# Fitting a minibinder to a greasy, charged helix on HscB

A protein surface that sets oily side chains beside charged ones poses an awkward problem. A binder must cover the nonpolar parts without stranding a charge away from water. This site, on a co-chaperone HscB homolog from Burkholderiaceae, offered just such a mixture: a helix bearing methionines, leucine and charged residues, next to a largely polar loop.

Target sequence: MAENSGQTTGTANALKGDYFELFGLPQRFELDLAALESAYRAVQGQVHPDRFASAGAAQRRAAMQWAAQANEAFQTLRQPLKRAVYLLGLHGVDVAAESNTAMAPAFLMQQMEWRETIDDAVAAGNPDALERLLGELRDEKRARYQKLGEWLDGNAHQPAAEAVRQLMFIERAEQEIVQRIERLEDMA

Starting binder, 63 residues: MSETDELLEMLERLVEEADISDPSNFNSIMELVDRFERRYGGQSPRYEETLAELRRIMRERRQ

The predicted pose of the binder on its target:
């Protein structure tokens, strides 16, 4: 029975399950990045153009689409915030739709305090104040990623979704602070 | 959309969604409104208009 199951095997190698299953990894936030990279390289070998050299145009196009999907899966899982959003989506939580849900007042107050510190440091031309805030933000980010991992792997999806939304704001603030430091250094 | 615009939108959502029968929530929200106004209120007529509307909503909900 030559090639009888080849279509099913080829289709089964396409993205039928979730991204973790594609790479043979446990569905968890805590992830071995070296194992992910190894698994991705193995998938790249499976979709190498030489394996489809004698295939028809439709099969080559399908293989290229599958390779692009595998790359998307890899990029999603290698980035912690994207991995968290993906995991929440697997459990029916759409973080983008929840972006209109109110934040806790304490977090909003913290956001305003960070904004004020950035604005004051820029106005004063004080990159040292920005460096100190950057360190504070990175500590806050690290702490929230630790809790995020605990909540996701413990199936506490609502607090995990809140942490993801907070981390999105923290990472944007971090990027702005880095840019502001660079601008102040260029003006010096 | 600026970071200040986003802060104001988050404050608007908080005013819409919070249970202000809890005085702690009412007081926290009013403190945020006051702080935003002190810092940013003069930057745009839109901010002043929005903050006035938020204060009106908060007064109506307290009654």
């Amino acid at each position: 029975m030559a090639e009888n199951s080849g279509q099913t095997t080829g289709t089964a190698n396409a993205l039928k399950g979730d991204y973790f299953e594609l790479f043979g990894l446990p569905q968890r936030f805590e992830l071995d990045l070296a194992a992910l990279e190894s698994a991705y390289r193995a998938v790249q070998g499976q979709v190498h153009p030489d394996r489809f050299a004698s295939a028809g145009a439709a099969q080559r196009r399908a293989a290229m689409q599958w390779a692009a999907q595998a790359n998307e899966a890899f990029q999603t899982l290698r980035q912690p915030l994207k991995r968290a959003v993906y995991l929440l989506g697997l459990h029916g939580v759409d973080v983008a739709a929840e972006s209109n849900t109110a934040m806790a007042p304490a977090f909003l107050m913290q956001q305003m305090e960070w904004r004020e510190t950035i604005d004051d440091a820029v106005a004063a031309g004080n990159p040292d104040a920005l460096e100190r805030l950057l360190g504070e933000l990175r500590d806050e980010k690290r702490a929230r990623y630790q809790k995020l991992g605990e909540w996701l792997d413990g199936n506490a999806h609502q607090p995990a979704a809140e942490a993801v939304r907070q981390l999105m704001f923290i990472e944007r603030a971090e990027q702005e602070i880095v840019q502001r430091i660079e601008r102040l250094e260029d003006m010096a | 959309m600026s970071e200040t615009d986003e802060l104001l939108e988050m404050l608007e959502r908080l005013v819409e969604e919070a249970d202000i029968s809890d005085p702690s929530n009412f007081n926290s929200i009013m403190e945020l409104v006051d702080r935003f106004e002190r810092r940013y209120g003069g930057q745009s007529p839109r901010y002043e208009e929005t903050l006035a509307e938020l204060r009106r909503i908060m007064r109506e909900r307290r009654q």

Each variant was built on the best design so far, called the working design, and compared with it. All structures and changes in binding were computed, and none was checked by experiment.

## The charged rim and the loop

The first variant changed the binder's Glu6 to Gln and Arg35 to Gln, and it underperformed in silico. Glu6 had formed a salt bridge with the target's Arg172, which Gln6 only grazed. Arg35, on the binder's second helix, had lain across Met109 and Met112 while pairing with Glu113 and Glu116, whereas Gln35 kept only Met109. The binder's Arg39 and Tyr40 also lost their links to Asp120 and Asp119. Weaker charge pairing was a plausible cause.

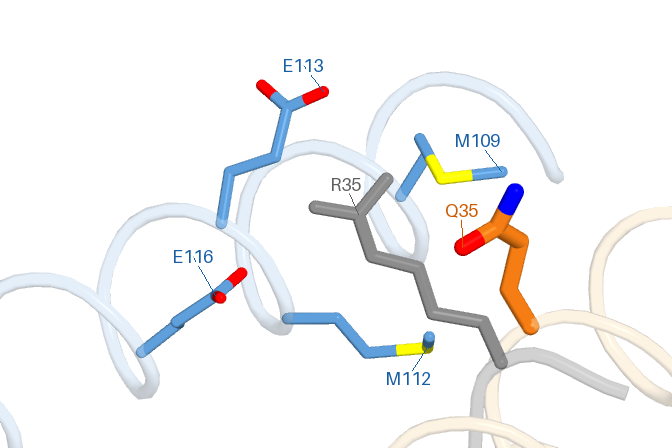
Arg35 to Gln near the target's Met109, Met112, Glu113 and Glu116, with the old side chain gray, the new one orange and target residues blue. Only one of the repeated predictions is pictured each time, with dashes for its possible hydrogen bonds; some don't hold up in repeat predictions, and the text doesn't count them.

Predicted affinity decreased when Glu6 went to Arg, Leu14 to Lys and Glu17 to Asp, all on the first helix. Arg6 put a positive charge beside the target's Arg172, although the binder's Glu3 picked up that salt bridge. Leu14 had rested on Ala102 and Pro105; Lys14 hydrogen-bonded to the Met103 backbone but brought a charge against nonpolar Pro105 and Leu108. Asp17 traded a backbone hydrogen bond at Ala102 for a bond to Ser99. The new bonds apparently did not cover the costs.

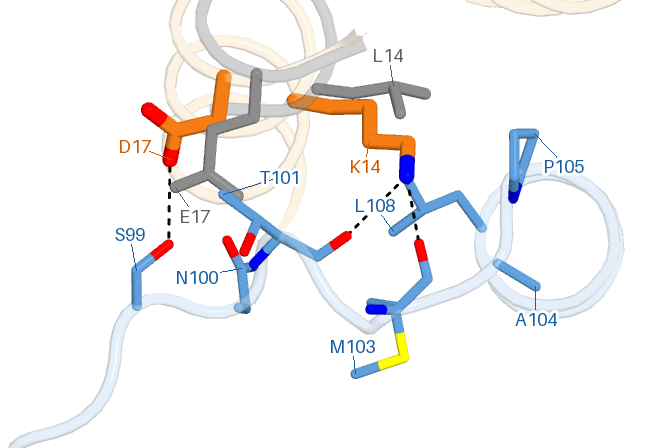
Leu14 to Lys and Glu17 to Asp beside the target stretch from Ser99 to Leu108.

With Arg13 to Ser and Leu14 to Trp, the binder scored far below the working design. Arg13 had hydrogen-bonded to the backbone of the target's Asn100, next to Leu14's seat on Ala102 and Pro105. The variant could not be placed reliably, so its contacts were unknown. Serine may have been too short, or tryptophan too bulky.

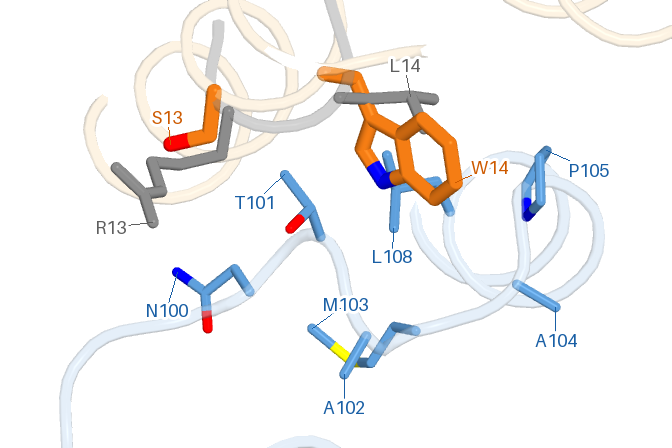
Leu14 to Trp and Arg13 to Ser, with target residues including Asn100, Ala102 and Pro105.

## The nonpolar face around Met112

Replacing Ser28 with Met and Leu32 with Trp gave what was expected to be a much weaker binder. Ser28 had touched the target's Pro105, and Leu32 had nestled among Pro105, Leu108, Met109 and Met112. No dependable binding arrangement emerged, perhaps because larger side chains overfilled a snug space.

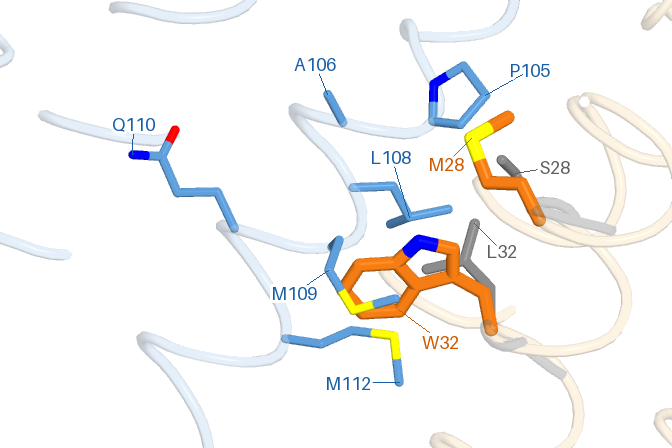
Leu32 to Trp and Ser28 to Met, laid onto the earlier design's pose near target Pro105, Leu108, Met109 and Met112.

Glu3 to Ala, Arg35 to Gly and Phe36 to Asn together underperformed by a wide margin in silico. Glu3 had leaned on the target's Arg115, while Arg35 and Phe36 had covered Met112. The variant's position on the target was uncertain. Removing that cover and Arg35's salt bridges probably hurt, and glycine may also have loosened the helix.

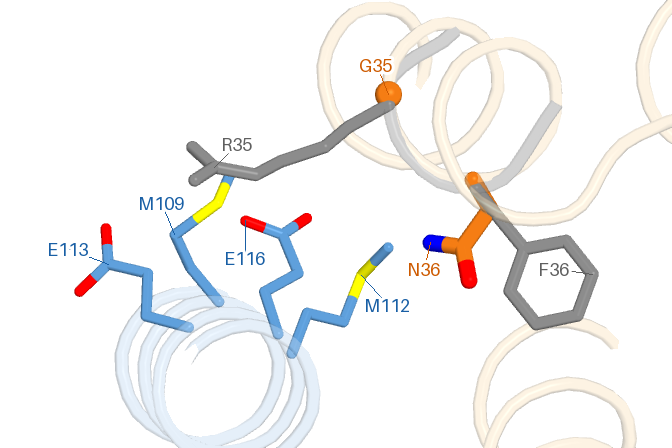
Arg35 to Gly and Phe36 to Asn, laid onto the earlier design's pose by target Met109, Met112, Glu113 and Glu116.

The next variant combined Leu14 to Ile, Arg35 to Asn and Tyr40 to His, and predicted affinity fell. The binder shifted, with Ile14 meeting the target's Leu108 and Met109 instead of Ala102 and Pro105. Asn35 offered Glu116 a hydrogen bond in place of arginine's salt bridges, and His40 lost tyrosine's bond to Asp119. The shorter side chains on the second helix may have let the binder slide.

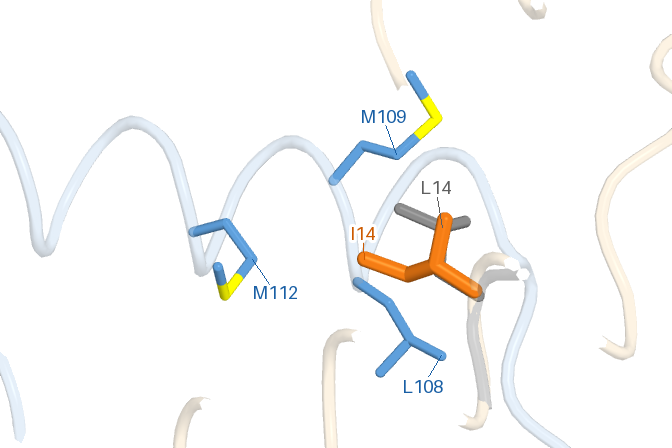
Leu14 to Ile near target Leu108, Met109 and Met112, with the old binder laid onto the new pose.

A variant carrying Leu7 to Val, Arg13 to Glu and Glu17 to Leu scored far below the working design. Leu7 had reached the target's Met112 and Arg115, but valine reached only Met112. Glu13 left Asn100 for a salt bridge with Arg165, and Leu17 touched Ala102 without being able to hydrogen-bond through its side chain. Thinner packing and a looser hold on the loop could both have contributed. The starting sequence remained the working design.

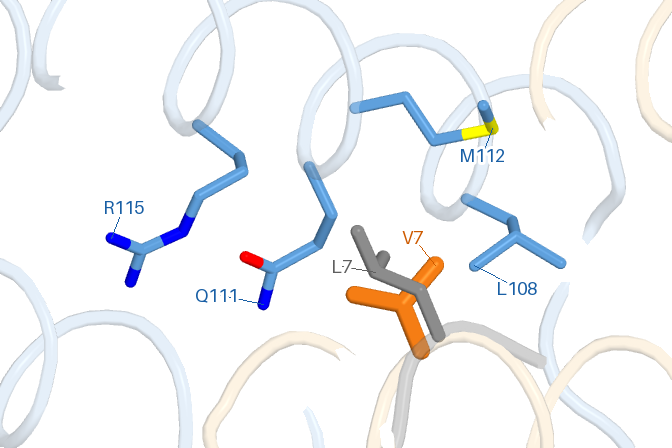
Leu7 to Val, with target Leu108, Gln111, Met112 and Arg115.

## The loop backbone and the Arg115 edge

Glu9 to Leu, Glu17 to Gln and Glu31 to Ala together outperformed the working design in silico. Position 9 had no lasting target contact either way, and Ala31 gave up most of glutamate's contact with Met109. Gln17 hydrogen-bonded to the backbone of both Asn100 and Ala102, where glutamate had bonded only to Ala102. The binder's Arg13 also gained bonds to Ser99 and Asn100. An amide can donate as well as accept hydrogen bonds, which likely suited the loop, though Gln17 was never tested alone. All three replacements were carried forward.

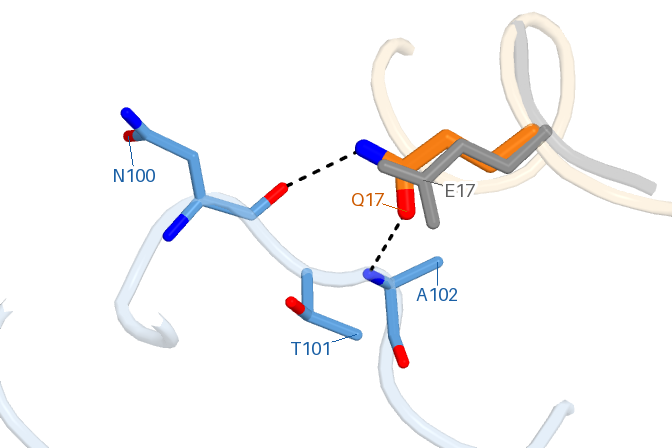
Glu17 to Gln beside target Asn100, Thr101 and Ala102.

Predicted affinity increased with Thr4 to Val and Tyr40 to Trp. Thr4 had made no consistent contact, whereas valine settled against the target's Arg115. Tyr40 by now only brushed the target, but tryptophan lay against Met112, Arg115 and Glu116. Arginine and glutamate have nonpolar stems, and covering these probably helped. The pair joined the working design.

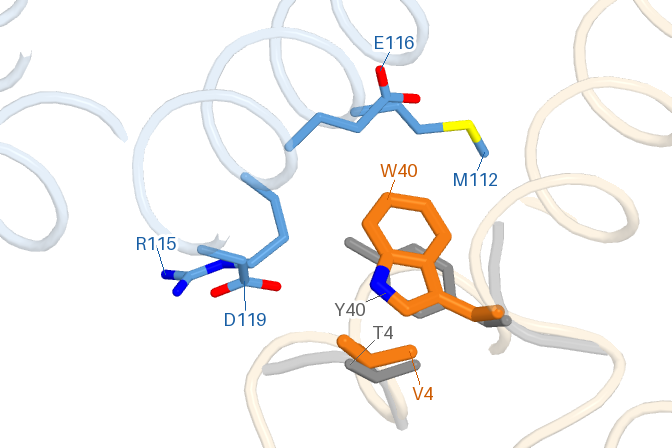
Tyr40 to Trp and Thr4 to Val around target Met112, Arg115, Glu116 and Asp119.

## The first helix and the outlying positions

Changing Glu3 to Pro and Leu14 to Ile left predicted affinity about the same. Pro3 still touched the target's Arg115, shedding both a salt bridge with Arg172 and an unfavorable approach to Glu176, effects that may have cancelled. Ile14 kept Ala102 and Pro105 and added Met103 and Leu108. This suggested that isoleucine itself had not caused the earlier drop. Neither replacement was kept.

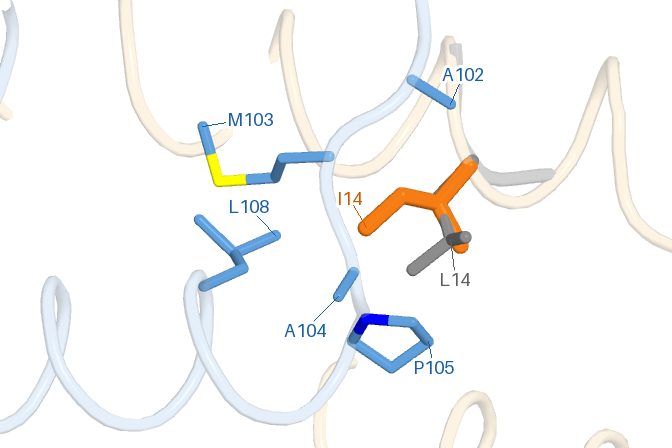
Leu14 to Ile beside target Ala102, Met103, Pro105 and Leu108.

Gln43 to Glu, at the end of the second helix, and Arg46 to Glu, on the third, scored level with the working design. Neither position engaged the target before or after, which probably explained why the added negative charge mattered little. They were not retained.

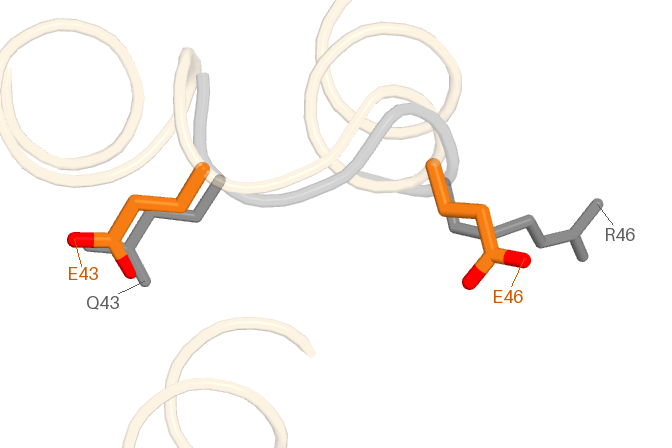
Gln43 to Glu and Arg46 to Glu, with no target residue close enough to be drawn.

The combination of Met10 to Gln, Leu14 to Ile and Ala18 to Tyr performed comparably in silico. Met10 had touched the target's Met103, Leu108 and Phe169; glutamine kept only Leu108. Ile14 again broadened its contacts, and Tyr18, in a binder loop, newly reached Ala102 and Pro105. These gains may have offset losses that included Glu6's salt bridge with Arg172. The working design stood.

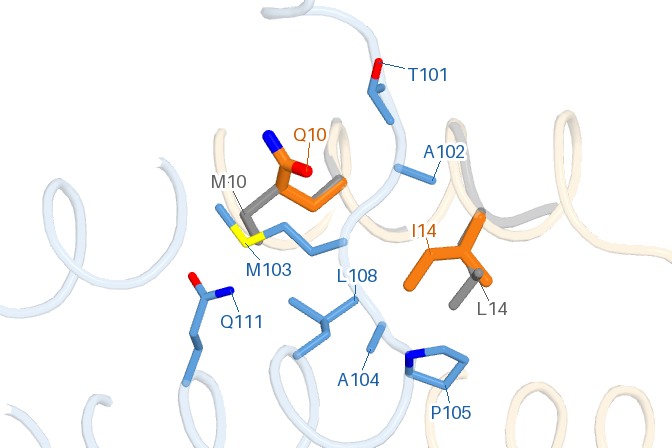
Leu14 to Ile and Met10 to Gln, with target residues including Ala102, Met103, Pro105, Leu108 and Gln111.

Pairing Glu3 to Pro with Met10 to Gln gave what was expected to be an equally strong binder. Pro3 stayed on the target's Arg115, while Gln10 held Leu108 but lost Met103 and Phe169. With no new packing to compensate, those contacts looked dispensable. The pair was set aside.

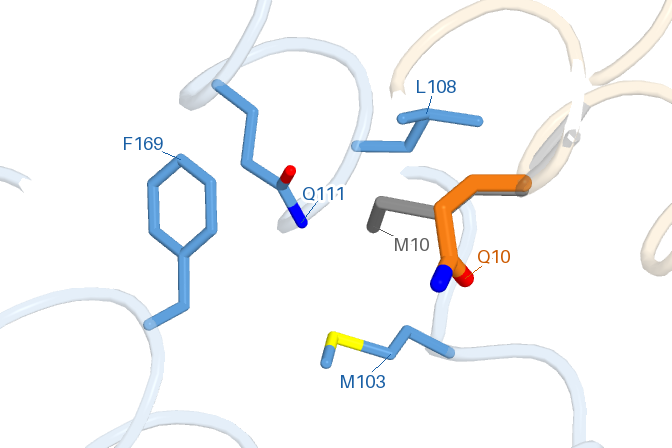
Met10 to Gln near target Met103, Leu108, Gln111 and Phe169.

Met10 to Gln with Ala18 to Tyr made little difference to predicted affinity. Gln10 touched the target's Leu108 and hydrogen-bonded to Gln111, and Tyr18 again covered Ala102 and Pro105, while Glu6 lost Arg172. The extra aromatic contact brought no evident net benefit, and nothing was adopted.

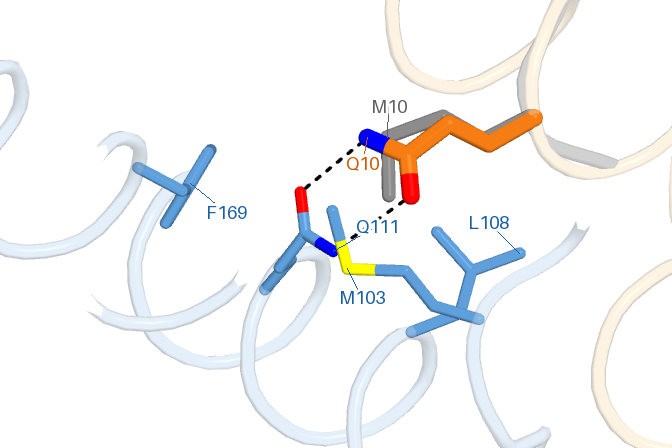
Met10 to Gln, with Met103, Leu108, Gln111 and Phe169 of the target.

A variant with Met10 to Gln, Leu14 to Ile and Ile20 to Met scored about even and was not kept. Here Gln10 preserved methionine's contacts, so a polar side chain of similar length could apparently fill that space. Ile14 gave up the target's Ala102 but gained Met103 and Leu108. Position 20 stayed clear of the target, and Glu6's salt bridge again disappeared.

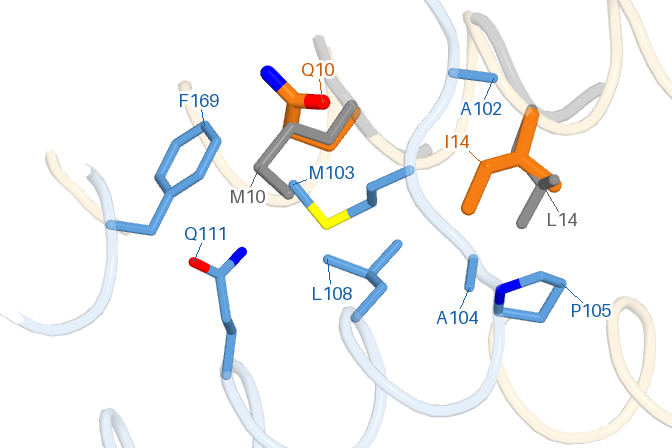
Leu14 to Ile and Met10 to Gln among target residues including Met103, Pro105, Leu108 and Phe169.

Met10 to Gln, Leu14 to Ile and Ser28 to Ala also matched the working design in silico. Gln10 retained methionine's partners and Ile14 spread onto the target's Met103 and Leu108. Ala28 only skimmed Pro105, and Glu6 let go of Arg172, suggesting that neither contact was essential. The working design was unchanged.

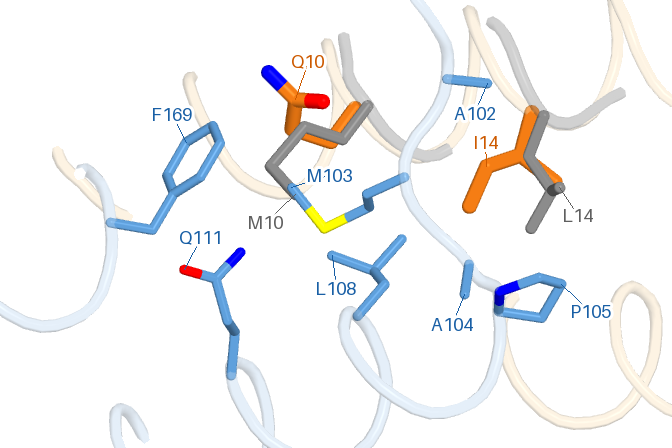
Leu14 to Ile and Met10 to Gln beside target Ala102, Met103, Pro105, Leu108, Gln111 and Phe169.

## The whole interface

The best design carried Thr4 to Val, Glu9 to Leu, Glu17 to Gln, Glu31 to Ala and Tyr40 to Trp. It scored far above the start, with a confidently predicted interface.

Final sequence: MSEVDELLLMLERLVEQADISDPSNFNSIMALVDRFERRWGGQSPRYEETLAELRRIMRERRQ

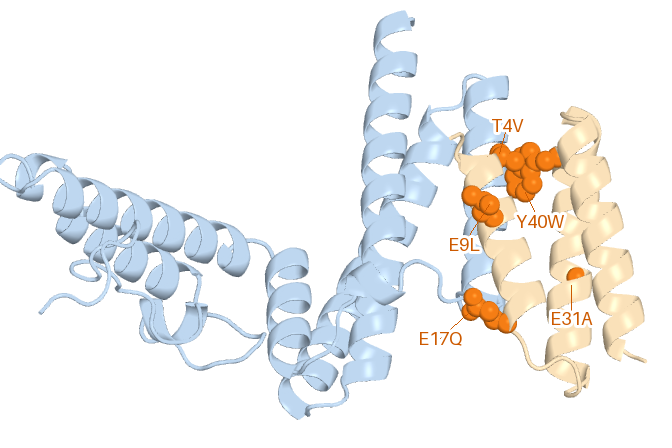
The final complex, with the target pale blue, the binder pale orange and side chains that differ from the start as orange spheres.

The predictions favored a close-fitting nonpolar core on the target's Pro105, Leu108, Met109 and Met112, supplied by the binder's Leu7, Leu11, Leu32 and Phe36, with leucine or isoleucine at 14. Around it they favored hydrogen-bond donors for the Asn100 to Ala102 loop (Arg13 and Gln17), long positive side chains for Glu113, Glu116 and Asp120 (Arg35 and Arg39), and nonpolar cover for Arg115 (Val4 and Trp40). Positions 3 and 10 tolerated the replacements seen in the level-scoring variants, and Glu6's salt bridge appeared expendable.

Because replacements came in groups, the cautions are inferences. The predictions argued against tryptophan at 14 or 32, a charge at 14, positive charge facing Arg172, shortening Leu7, Phe36 or Arg35, and removing hydrogen-bonding groups from the side chains facing the target's loop.